Side-chain replacements in a minibinder modelled against a Streptomyces helicase-associated domain-containing protein

The target was a helicase-associated domain-containing protein from Streptomyces, possibly a single domain of it. Its site was rich in basic residues, with R23, R66, K69 and R74 in helices and K55 on a strand, alongside helical N62 and T65 and the loop residues L70 and T71.

Target sequence: MPLPPEQEAHAKPSKAASGAFERGIAALAQYKARTGSATAPRGHVEQLEDGAEVKLGVFLSNTKTRHAKLTAARRKVLVELGVDWAStarting binder, 68 residues: SDYRIIRARLRDGSYIYIIIFYAKDGIYVFFIDENGNLLDKVFVDKESDLEEQIEDIIEEINEKLEEQ

In the starting model, the binder's fourth strand and its helix supplied most of the interface. On the strand, D40 formed a salt bridge with target R66, V42 lay against target N62 and R66, and F43 made a backbone hydrogen bond to target N62. On the helix, D49, E52, D56 and E60 paired with basic target side chains. Binding was never measured, and every structure and outcome here was computed. Each round was compared with the baseline, the best design up to that point, and all replacements were in the binder.

In round 1, E52R came out level with the baseline in the prediction and was not kept. The glutamate had formed a salt bridge with target R23. In a shifted pose, the arginine rested against target G19, A20 and R23, so the extra contact may have offset the cost of neighbouring positive charges.

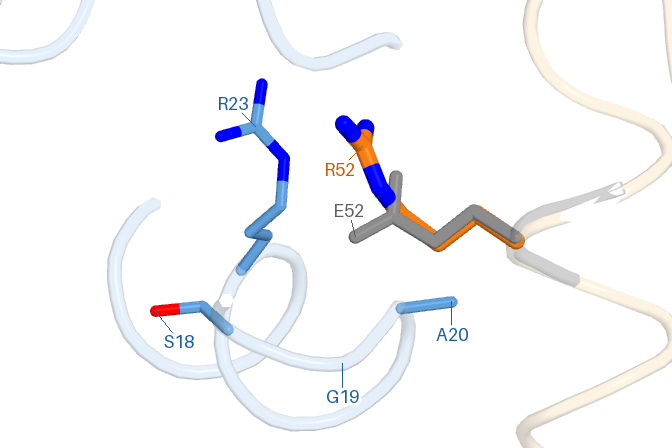
E52R is shown near target G19, A20 and R23, with the old side chain gray, the new one orange and the target's residues blue. Only one of the repeated predictions is pictured each time, with dashes for its possible hydrogen bonds; the text goes by what most predictions agree on, which may be fewer bonds.

Round 2 tried E51D+E55S, which left the prediction essentially unchanged and the baseline in place. Position 51 had no lasting target contact with either side chain. The serine lost the contact between E55 and target K12, and binder D56 also parted from target A20, suggesting that neither contact contributed much.

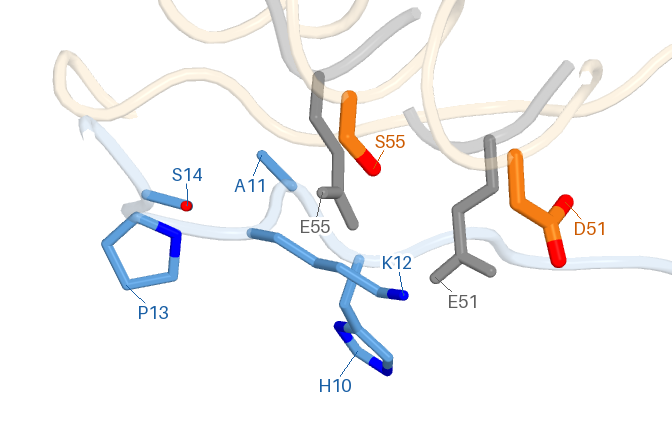
E55S and E51D are shown with the target stretch from H10 to S14.

L39W+D45W+E60W, in round 3, came out far behind in the prediction. L39 had only grazed target K69, and D45 had lain against target K55. E60 had bridged target R66 and R74, contacted L70 and T71, and hydrogen-bonded to the T71 backbone. The variant could not be placed reliably. Tryptophan cannot supply those salt bridges, although any of the three bulky replacements could have contributed.

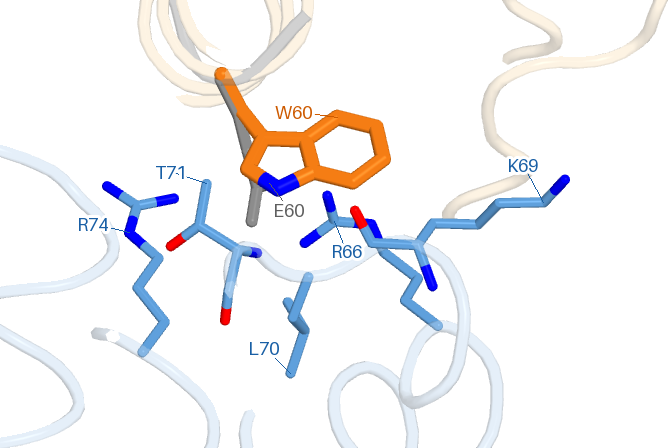
E60W, laid onto the earlier design's pose, is shown with target R66, T71 and R74.

With D45E in round 4, the prediction held steady, and the aspartate stayed. Both side chains rested against target K55, so adding a methylene group while keeping the charge apparently altered little.

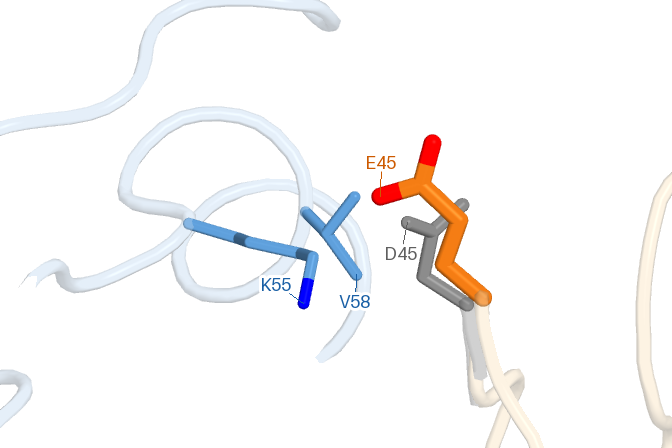
D45E is shown beside target K55 and V58.

Round 5 combined A8K+V42Y+E52H and fell far behind in the prediction. A8 had no regular target partner, V42 had sat against target N62 and R66, and E52 had paired with target R23. No dependable pose emerged. Tyrosine may have been too large for the valine's space, but its effect was not isolated.

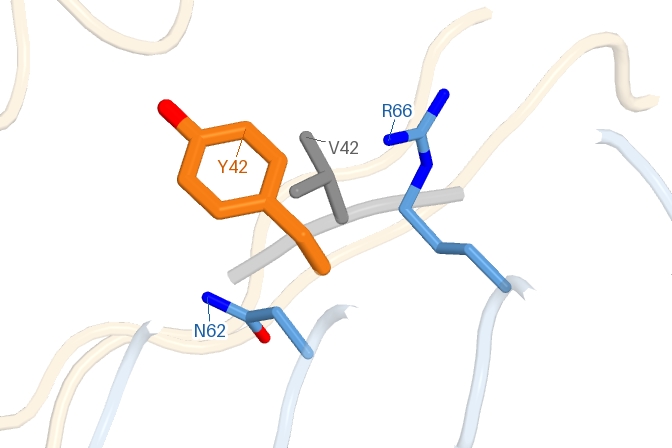
V42Y is shown with target N62 and R66.

The prediction put K41E+F43T+E52W behind the baseline in round 6. K41 had brushed target T65 and R66, F43 had made its backbone bond to target N62, and E52 had met target A20 and R23. The new pose was too uncertain to interpret. A charge reversal, a lost aromatic ring and added bulk on the helix all remained possible causes.

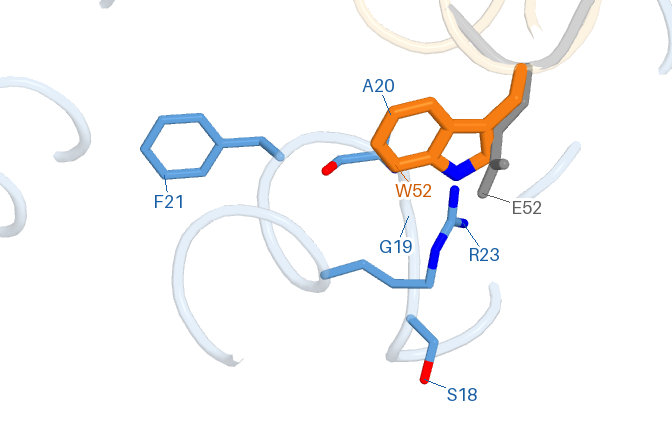
E52W, superposed on the earlier design's pose, is shown with target A20, F21 and R23.

In round 7, E55A came out neither ahead nor behind in the prediction and was set aside. Alanine gave up the contact with target K12, as serine had, which again suggested that this contact was dispensable.

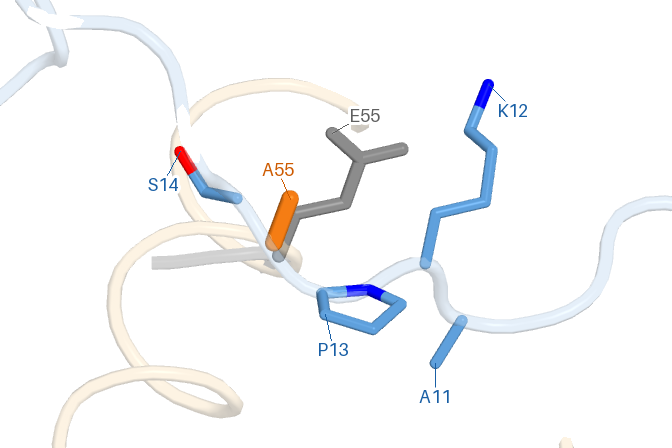
E55A is shown with target A11, K12, P13 and S14.

R11G+E51N, in round 8, finished about even in the prediction and was not adopted. Neither loop position 11 nor helix position 51 of the binder touched the target consistently, before or after. The pose moved for reasons the contacts did not reveal.

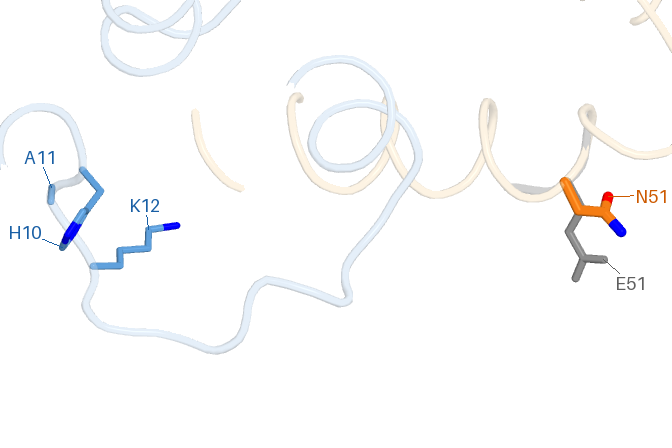
E51N is shown with target H10, A11 and K12.

Round 9 introduced E52N, which came out ahead in the prediction and became the baseline. The glutamate's salt bridge with target R23 disappeared, its contact with target A20 dwindled to a light touch, and the pose changed. Lost contacts alone did not explain a gain. Since the long side chains of glutamate and arginine had fared alike, a shorter, neutral one may have let the binder settle more favorably.

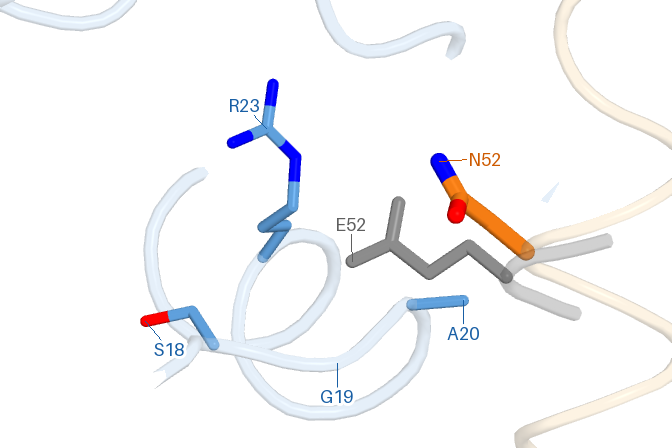
E52N is shown near target G19, A20 and R23.

A8V made no appreciable difference to the prediction in round 10, and the baseline stood. This position on the binder's first strand had no persistent target contact as either alanine or valine.

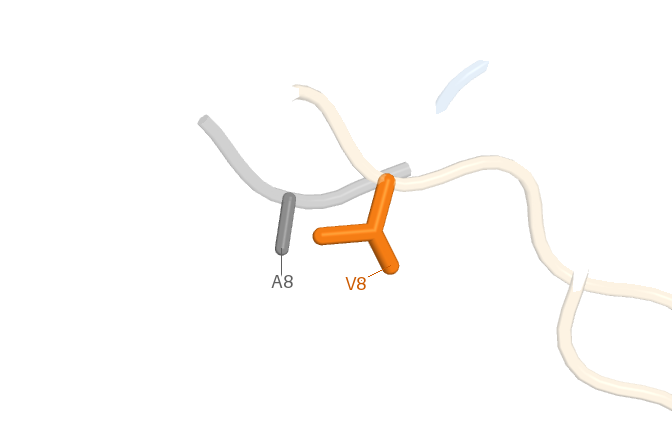
A8V is shown with no target residue close enough to be drawn.

In round 11, V42L came out behind in the prediction. Valine had touched both target N62 and R66, whereas leucine retained only N62. Valine branches close to the backbone and is well suited to strands, and its compact shape probably fitted this spot better than the longer leucine.

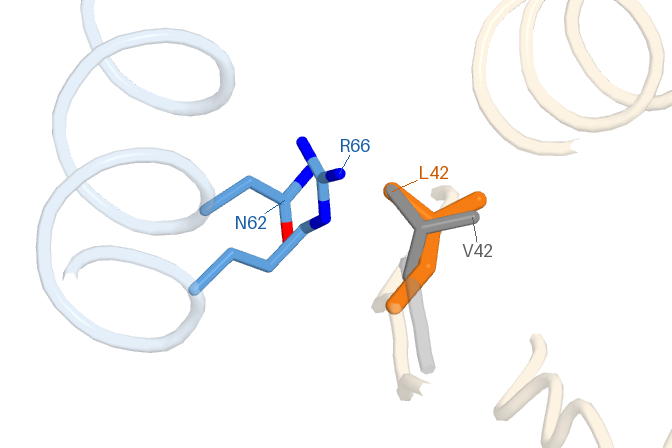
V42L is shown beside target N62 and R66.

Round 12 tested I6L+N52E+E60V, which landed far behind in the prediction. I6, on the binder's first strand, had made only glancing contact with target Q7, as had N52 with target A20. The variant, which had no reliable pose, undid the replacement from round 9 and removed the carboxylate that linked position 60 to target R66, R74 and the T71 backbone.

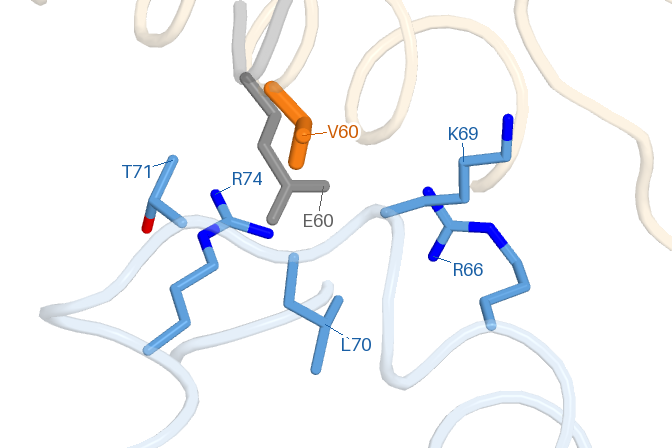
E60V is shown with target R66, L70, T71 and R74.

I6L+E60V, in round 13, also came out far behind in the prediction, again without a trustworthy pose. Because N52 was retained, the preceding loss had not required its reversal. E60V was the likelier cause, as valine can neither pair with arginine nor accept a hydrogen bond through its side chain, but an effect of I6L on the binder's fold could not be excluded.

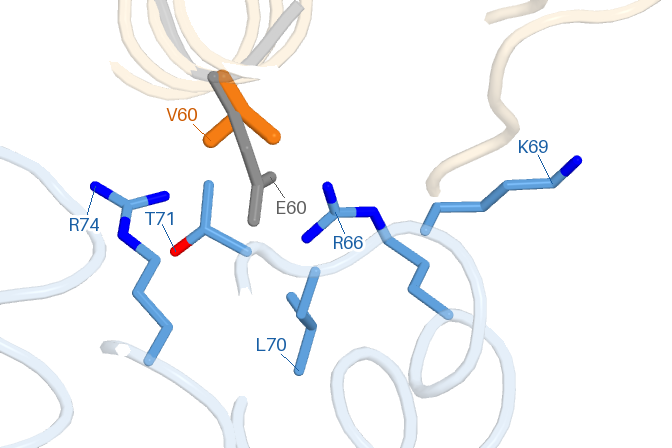
E60V, laid onto the earlier design's pose, is shown among target R66, K69, L70, T71 and R74.

In round 14, the prediction placed E34A+L38I+K64S far behind. Of the two binder loop residues, E34 had no stable target contact and L38 had skimmed target K69. K64, on the helix, had hydrogen-bonded to the backbone of target K69, a reach that serine would probably lack. With an uncertain pose and three simultaneous replacements, that explanation remained tentative.

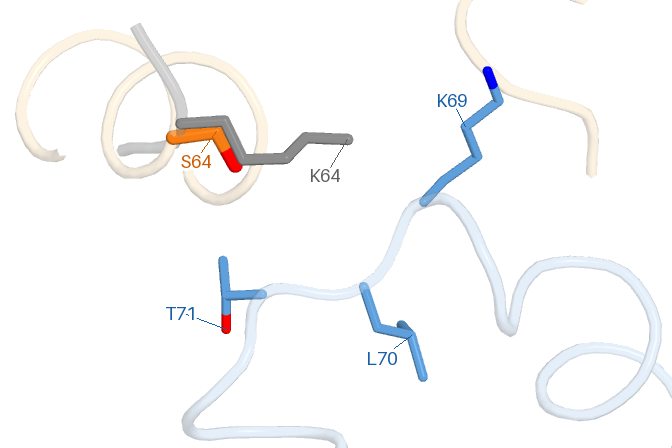
K64S is shown with target K69, L70 and T71.

Round 15 paired L38F+K41R, which moved ahead in the prediction, and both were carried forward. Where leucine had scarcely reached target K69, phenylalanine lay against it. On the fourth strand, a faint contact between K41 and target R66 gave way to a firmer one between R41 and target T65, and the pose shifted. An aromatic ring offers a broad surface to a lysine's aliphatic stem, and arginine extends farther than lysine, so either or both may have helped.

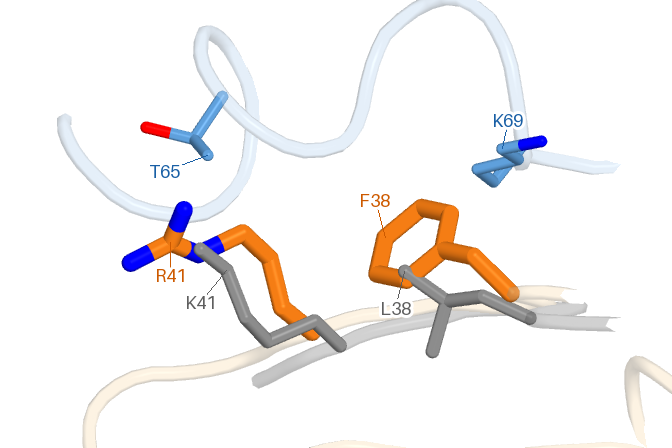
K41R and L38F are shown with target T65 and K69.

A8V+D45A+S48K, in round 16, came out ahead in the prediction and became the baseline. D45 had by then formed a salt bridge with target K55, and alanine kept the contact without the charge pairing as the pose moved again. Binder positions 8 and 48 had no sustained target contact before or after. The contacts did not account for the gain. A8V had been neutral on an earlier baseline, which pointed tentatively to the other two replacements or to the combination.

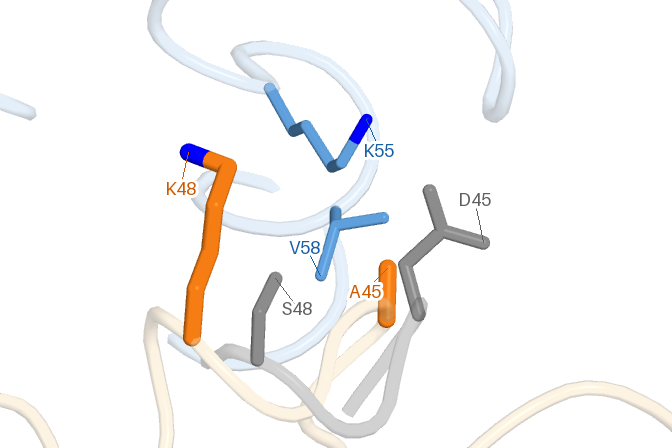
D45A and S48K are shown with target K55 and V58.

In round 17, I6L+I57V+E60V dropped far behind in the prediction. I6 no longer had a regular target contact, I57 lay against target R66, and E60 still joined target R66, R74 and T71. The variant could not be positioned with any certainty. Shortening both helix residues plausibly stripped support from around target R66, in keeping with the other variants that lacked E60.

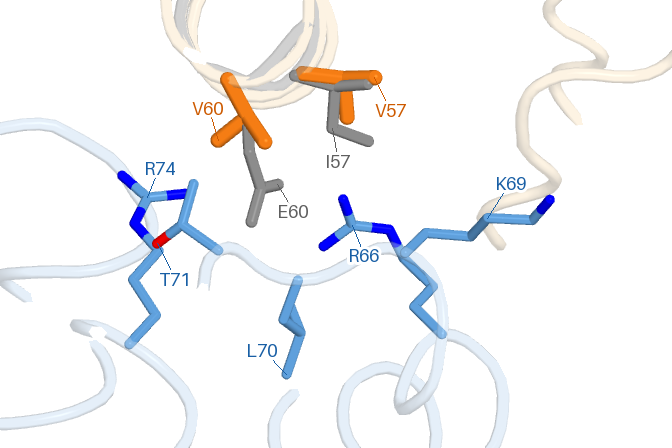
E60V and I57V, superposed on the earlier design's pose, are shown with target R66, T71 and R74.

The best design was that of round 16, which carried A8V+L38F+K41R+D45A+S48K+E52N. It came out far ahead of the starting binder in the prediction, and its interface was modelled with confidence.

Final binder sequence: SDYRIIRVRLRDGSYIYIIIFYAKDGIYVFFIDENGNFLDRVFVAKEKDLENQIEDIIEEINEKLEEQ

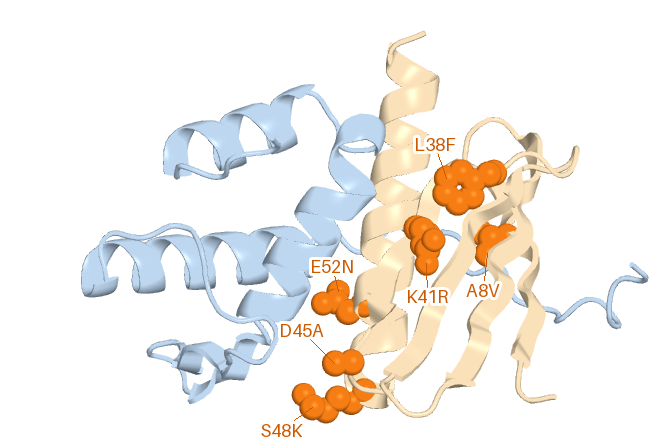
The final complex is shown with the target pale blue, the binder pale orange and the side chains that differ from the start as orange spheres.

Overall, the predictions favored a binder that met the target's R66 and R74 with acidic side chains. Binder D40 paired with the first, D56 with the second, and E60 with both while also bonding to the target T71 backbone. Every variant lacking E60 fell far behind, although each carried other replacements. Binder V42 and I57 provided hydrophobic contact with target R66, and valine was preferred to leucine at position 42. Backbone hydrogen bonds tied binder L39 and F43 to target K69 and N62, respectively, and the long side chain of binder K64 reached the target K69 backbone.

Around this core, the predictions favored an aromatic residue at binder position 38 together with arginine at 41, and a short, neutral asparagine at 52. Alanine at 45 was favored as part of a combined change, while positions 11, 51 and 55 tolerated the replacements tried. The results argued against enlarging V42 and, less directly, against removing the acid at 60 or shortening K64. They gave no reason to preserve every salt bridge, since designs came out ahead after giving up those from binder position 52 to target R23 and from position 45 to target K55.